# Designing a minibinder for a Streptococcus YopX family protein

Target, the YopX family protein: MIPKFRVWDESRKIMGEVGKIDYVNRVVYSICNTHNDVCIPFDDSLLMQSTEFKDNCGEDIYVGDIVMLRYNGGEFEYYTVVSSDRDGYRLHNGKHGFLDLDCFSEDCIVRGNVYQDIRLLLESVEE

Starting binder: QSSSARRSRIRFLTSHIKALQRKYDELQRRKAAGEKDAASIARRIRRAARIMAEDRRELKELASQ

All structures and outcomes here are computed, and none has been tested experimentally.

## The loop and strand around target G97

Round 1. Binder F12, in helix 1, rests against target H96 and G97. Is predicted binding gained or reduced with F12W?

Result: Gained, and this design becomes the parent for further substitutions. W12 lies against target G97 and F98, its larger ring probably covering more of the strand.

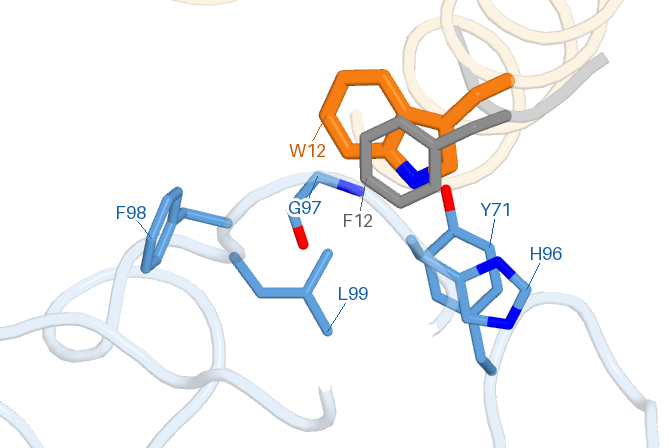
F12W beside target H96 to L99, with the old side chain gray, the new one orange and target residues blue. Throughout, dashed lines are the polar contacts of just the one model drawn; the text goes by what most predictions agree on, which may be fewer bonds.

## The acidic patch and its surroundings

Round 2. Binder R9 grazes target G97, A19 sits against Y71 and F104, and K23 and R43 form salt bridges with D107 and D102. Is it true that R9K, A19W, K23E and R43H would leave predicted binding unaffected?

Result: No, it drops sharply, and no reliable pose emerges. Crowding at position 19 and lost charge pairing are both plausible causes.

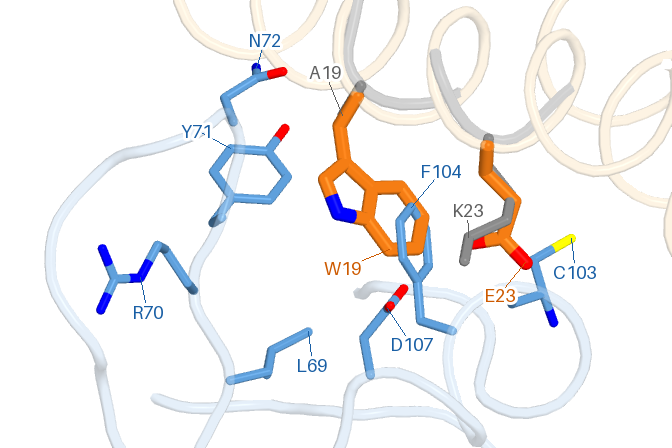
A19W and K23E, overlaid on the parent's pose, near target Y71, F104 and D107.

Round 3. Binder R9 skims target G97, while R43 pairs with D102. Are R9E and R43E likely to harm binding?

Result: Yes, severely, in a prediction that cannot place the binder confidently. E43 would probably repel target D102, though R9E may contribute.

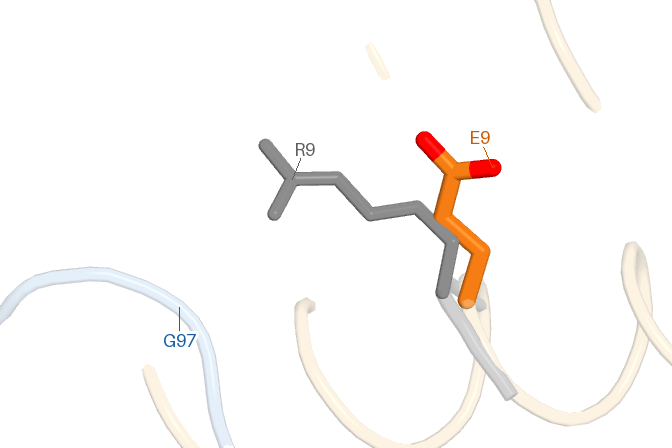
R9E near target G97, overlaid on the parent's pose.

Round 4. Binder H16 and R22 hydrogen-bond to target Y71 and N72, R30 pairs with E106, and R47 pairs with D100 while touching D87, D102 and C103. Should binding be better or worse after H16N, R22K, R30K and R47F?

Result: Much worse, by prediction, with no dependable pose. Phenylalanine cannot match arginine's charge among these aspartates, making R47F a suspect.

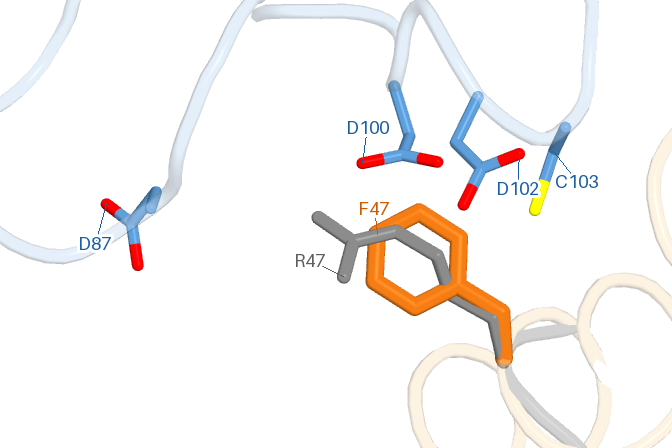
R47F among target D87, D100, D102 and C103, overlaid on the parent's pose.

Round 5. Binder R43, in helix 2, forms a salt bridge with target D102. Does R43Q compromise predicted recognition?

Result: Yes. Neutral Q43 finds no lasting partner. This lone substitution suggests that the positive charge matters.

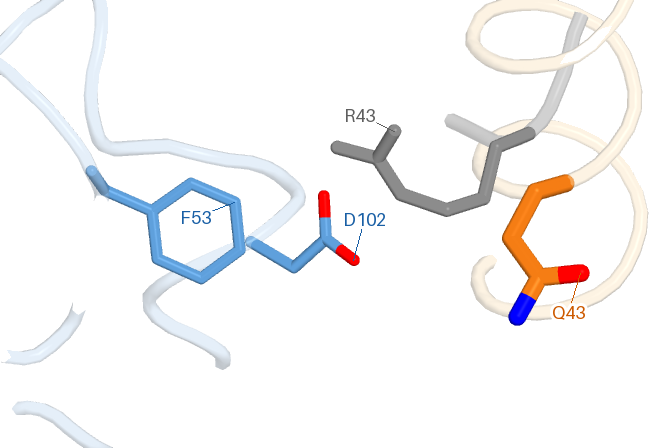
R43Q near target F53 and D102.

Round 6. Binder R22 hydrogen-bonds to target N72, R43 pairs with D102, and I51 leans on D100. Do R22T, R43N and I51L make a better or a worse predicted binder?

Result: A worse one. L51 still meets target D100, but T22 only brushes N72 and N43 loses the salt bridge, a likely cost given round 5. The parent still carries only F12W.

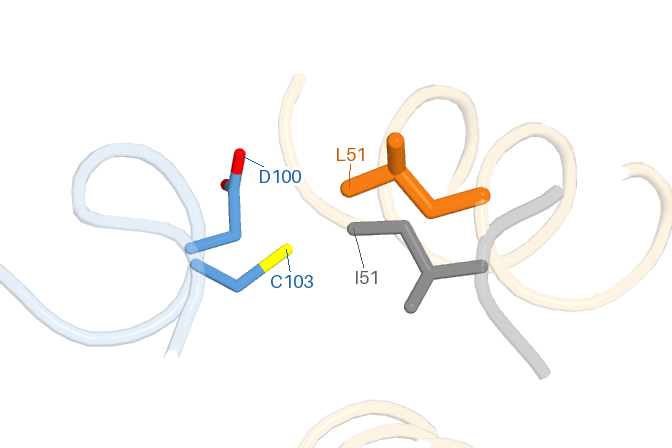
I51L beside target D100 and C103.

## Helix 1 and the target's loops

Round 7. Binder S15 hydrogen-bonds to target N72, while S8 and A49 have no regular partners. Is predicted binding gained or reduced with S8E, S15Q and A49S?

Result: Gained, and all three enter the parent. E8 grazes target H96, Q15 lightly touches Y71 and N72, and S49 stays clear. Binder R22 loses its hydrogen bond to N72, so the contacts do not explain the gain.

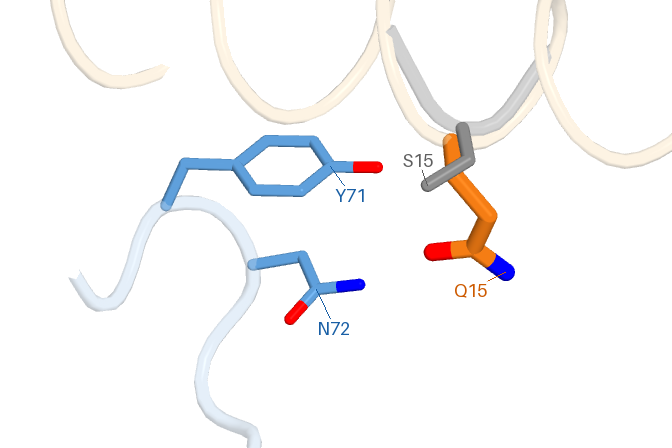
S15Q beside target Y71 and N72.

Round 8. Binder W12 now rests on target H96 and G97. Is it true that W12F would leave predicted binding unaffected?

Result: No, it falls steeply. F12 only skims target H96 to F98, suggesting that the smaller ring covers this surface poorly.

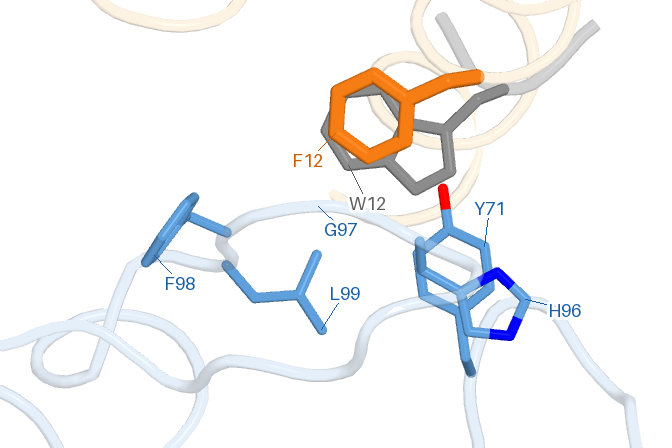
W12F beside target H96 to L99.

## Both helices and their outer positions

Round 9. Binder R22 brushes target Y71 to G73, R47 pairs with D100, and Y24 and A38 make no steady contact. Are R22N, Y24R, A38L and R47N likely to harm binding?

Result: Yes, predicted binding suffers greatly and the pose becomes uncertain. As in round 4, losing R47 is a plausible but unisolated cause.

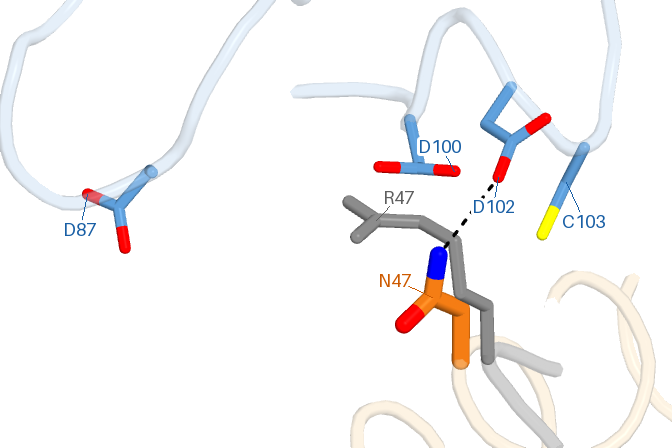
R47N among target D87, D100, D102 and C103, overlaid on the parent's pose.

Round 10. Binder S40 and K60, both in helix 2, have no consistent target contact. Should binding be better or worse after S40V and K60A?

Result: Better, by prediction, and both join the parent. Neither new residue engages the target, and binder R47 loses a hydrogen bond to the target D87 backbone. The contacts leave this gain unexplained.

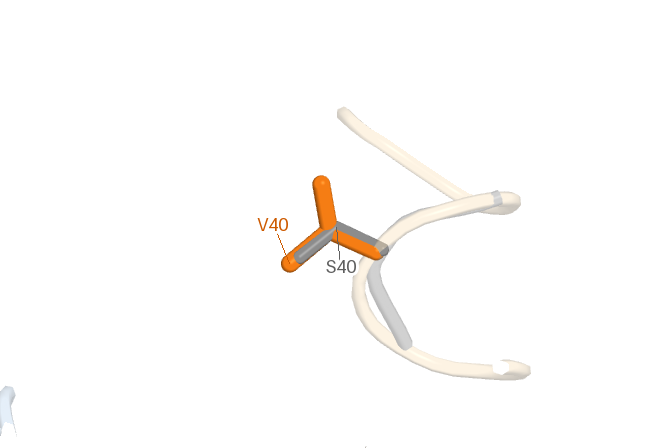
S40V, with no target residue close enough to draw.

## From target N72 to L99 and D87

Round 11. In this parent, binder W12 spans target H96 to L99. Does W12F compromise predicted recognition?

Result: Yes, heavily. F12 reaches only target H96 and G97. Binder H16 picks up contact with L99, apparently too little to compensate.

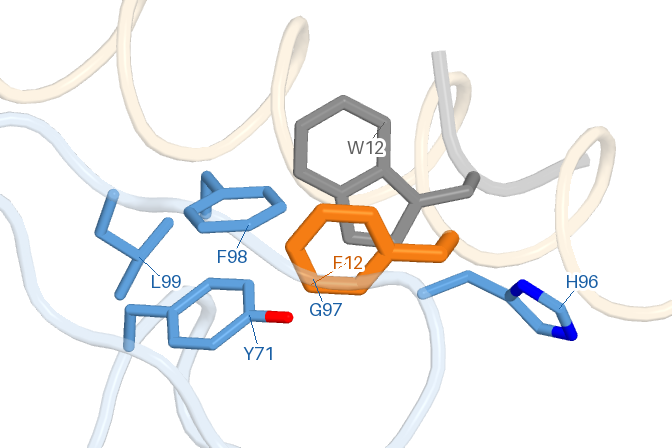
W12F near target Y71 and H96 to L99.

Round 12. Binder H16 hydrogen-bonds to the target Y71 backbone and R22 to N72, while I17 and A42 lack steady contacts. Do H16V, I17V, R22N and A42E make a better or a worse predicted binder?

Result: A better one, which becomes the parent. V16 nestles against target L99, N22 keeps a hydrogen bond to N72, and V17 and E42 stay clear. Binder W12 gains a hydrogen bond to the target F98 backbone, and A19 contacts F104. Helix 1 may sit more snugly, though no single substitution can be credited.

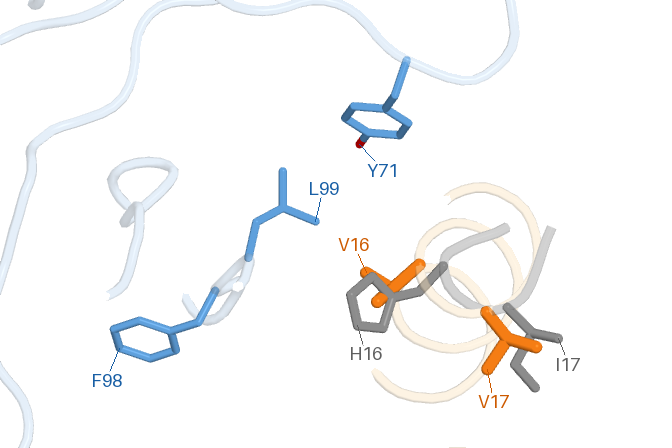
H16V and I17V near target Y71, F98 and L99.

Round 13. Binder K18 lies against target N72, and R50 forms a salt bridge with D87. Is predicted binding gained or reduced with K18N and R50L?

Result: Greatly reduced. N18 hardly reaches target N72, L50 has no partner, and binder W12 loses its hydrogen bond to F98. Shortening one side chain or neutralizing the other could be responsible.

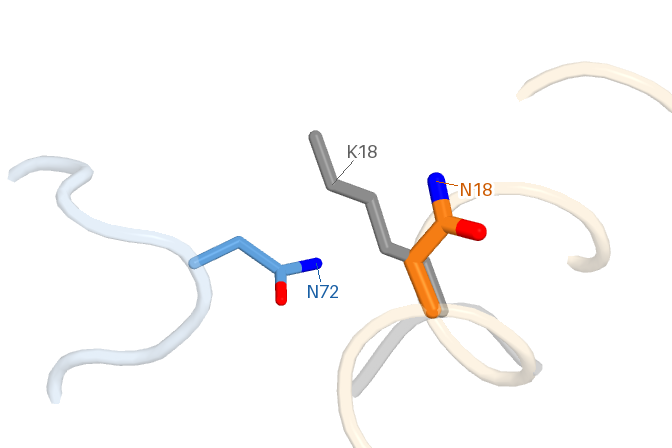
K18N beside target N72.

Round 14. Binder W12 covers target G97 to L99, Q15 makes a backbone hydrogen bond with N72, and D37 and E42 have no regular partners. Is it true that W12F, Q15S, D37G and E42A would leave predicted binding unaffected?

Result: No, it drops sharply, leaving no trustworthy pose. Rounds 8 and 11 suggest that W12F could suffice to explain this.

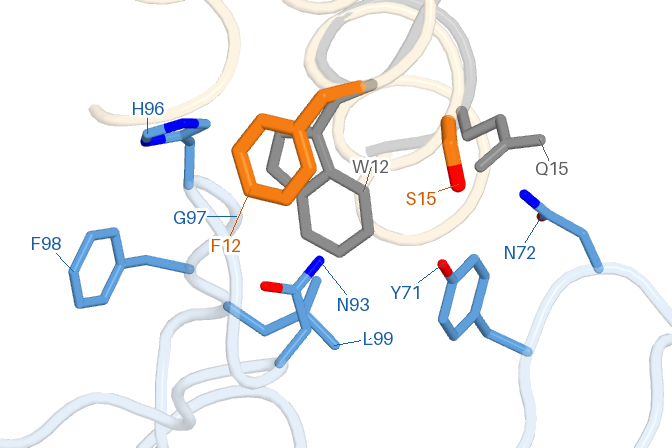
W12F and Q15S, overlaid on the parent's pose, near target Y71, N72 and H96 to L99.

## The surface around target Y71 and F104

Round 15. Binder Q15 meets target N72 through a backbone hydrogen bond. Is Q15I likely to harm binding?

Result: Yes, predicted binding weakens. I15 keeps that bond and adds contact with target Y71, so the contacts offer no clear explanation.

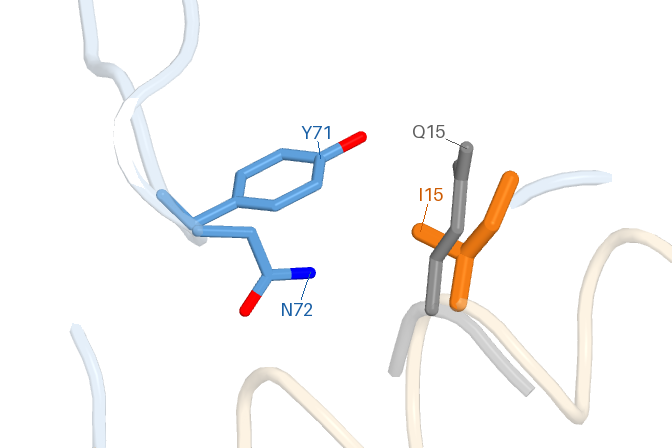
Q15I beside target Y71 and N72.

Round 16. Binder A19 sits against target Y71 and F104, L20 against C103 and F104, and I51 against D100, while A48 grazes C103. Should binding be better or worse after A19F, L20M, A48M and I51H?

Result: Much worse, by prediction, and the pose shifts. M48 meets target D102 and C103, and H51 hydrogen-bonds to D87 and D100. However, F19 loses target Y71 and N72, M20 loses F104, and binder W12 leaves G97 and F98. The added bulk probably displaces helix 1.

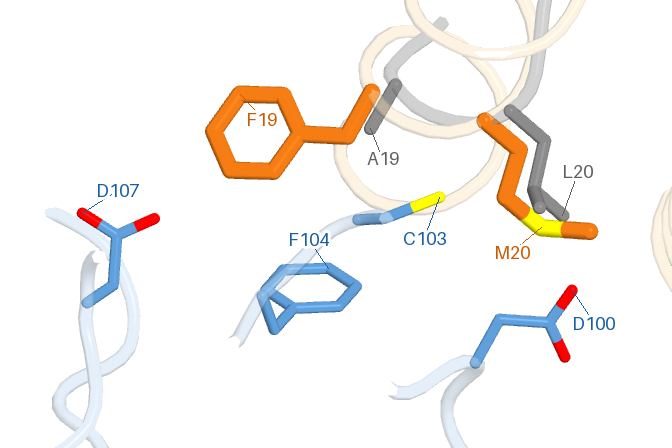
A19F and L20M near target D100, C103, F104 and D107, with the parent overlaid on the new pose.

## What this target wants

The best design comes from round 12, has a confidently modelled interface, and is predicted to bind far better than the start.

Its sequence: QSSSARRERIRWLTQVVKALQNKYDELQRRKAAGEKDAAVIERRIRRASRIMAEDRRELAELASQ

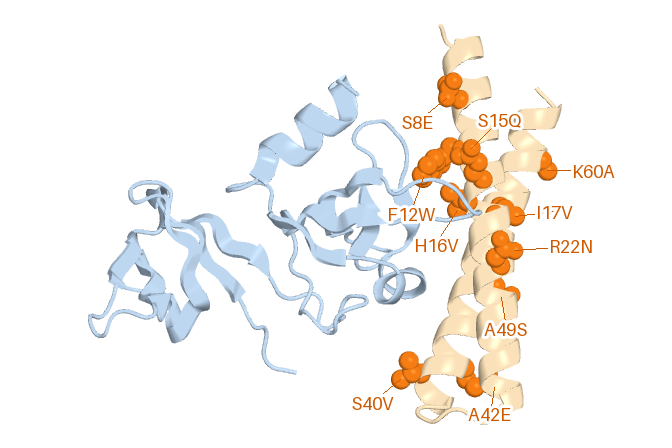
The final complex, with the target pale blue, the binder pale orange and side chains changed from the start as orange spheres.

On binder helix 1, the predictions favor tryptophan at 12, covering target G97 to L99 and hydrogen-bonding to the F98 backbone. V16, A19 and L20 supply compact nonpolar contact with target L99, Y71, F104 and C103, although none was varied alone. Binder Q15, K18 and N22 meet target N72.

The target's acidic patch appears to want positive side chains. Binder R43 with target D102 has the most direct support. Binder R44 also pairs with target D102 and E106, R47 with D100 and D102, R50 with D87, K23 with D107, and R30 with E106.

The predictions argue against phenylalanine at 12, isoleucine at 15 and removing the charge at 43. On the weaker evidence of combined substitutions, they also discourage large rings at 19 and the loss of positive charge at 23, 47 or 50.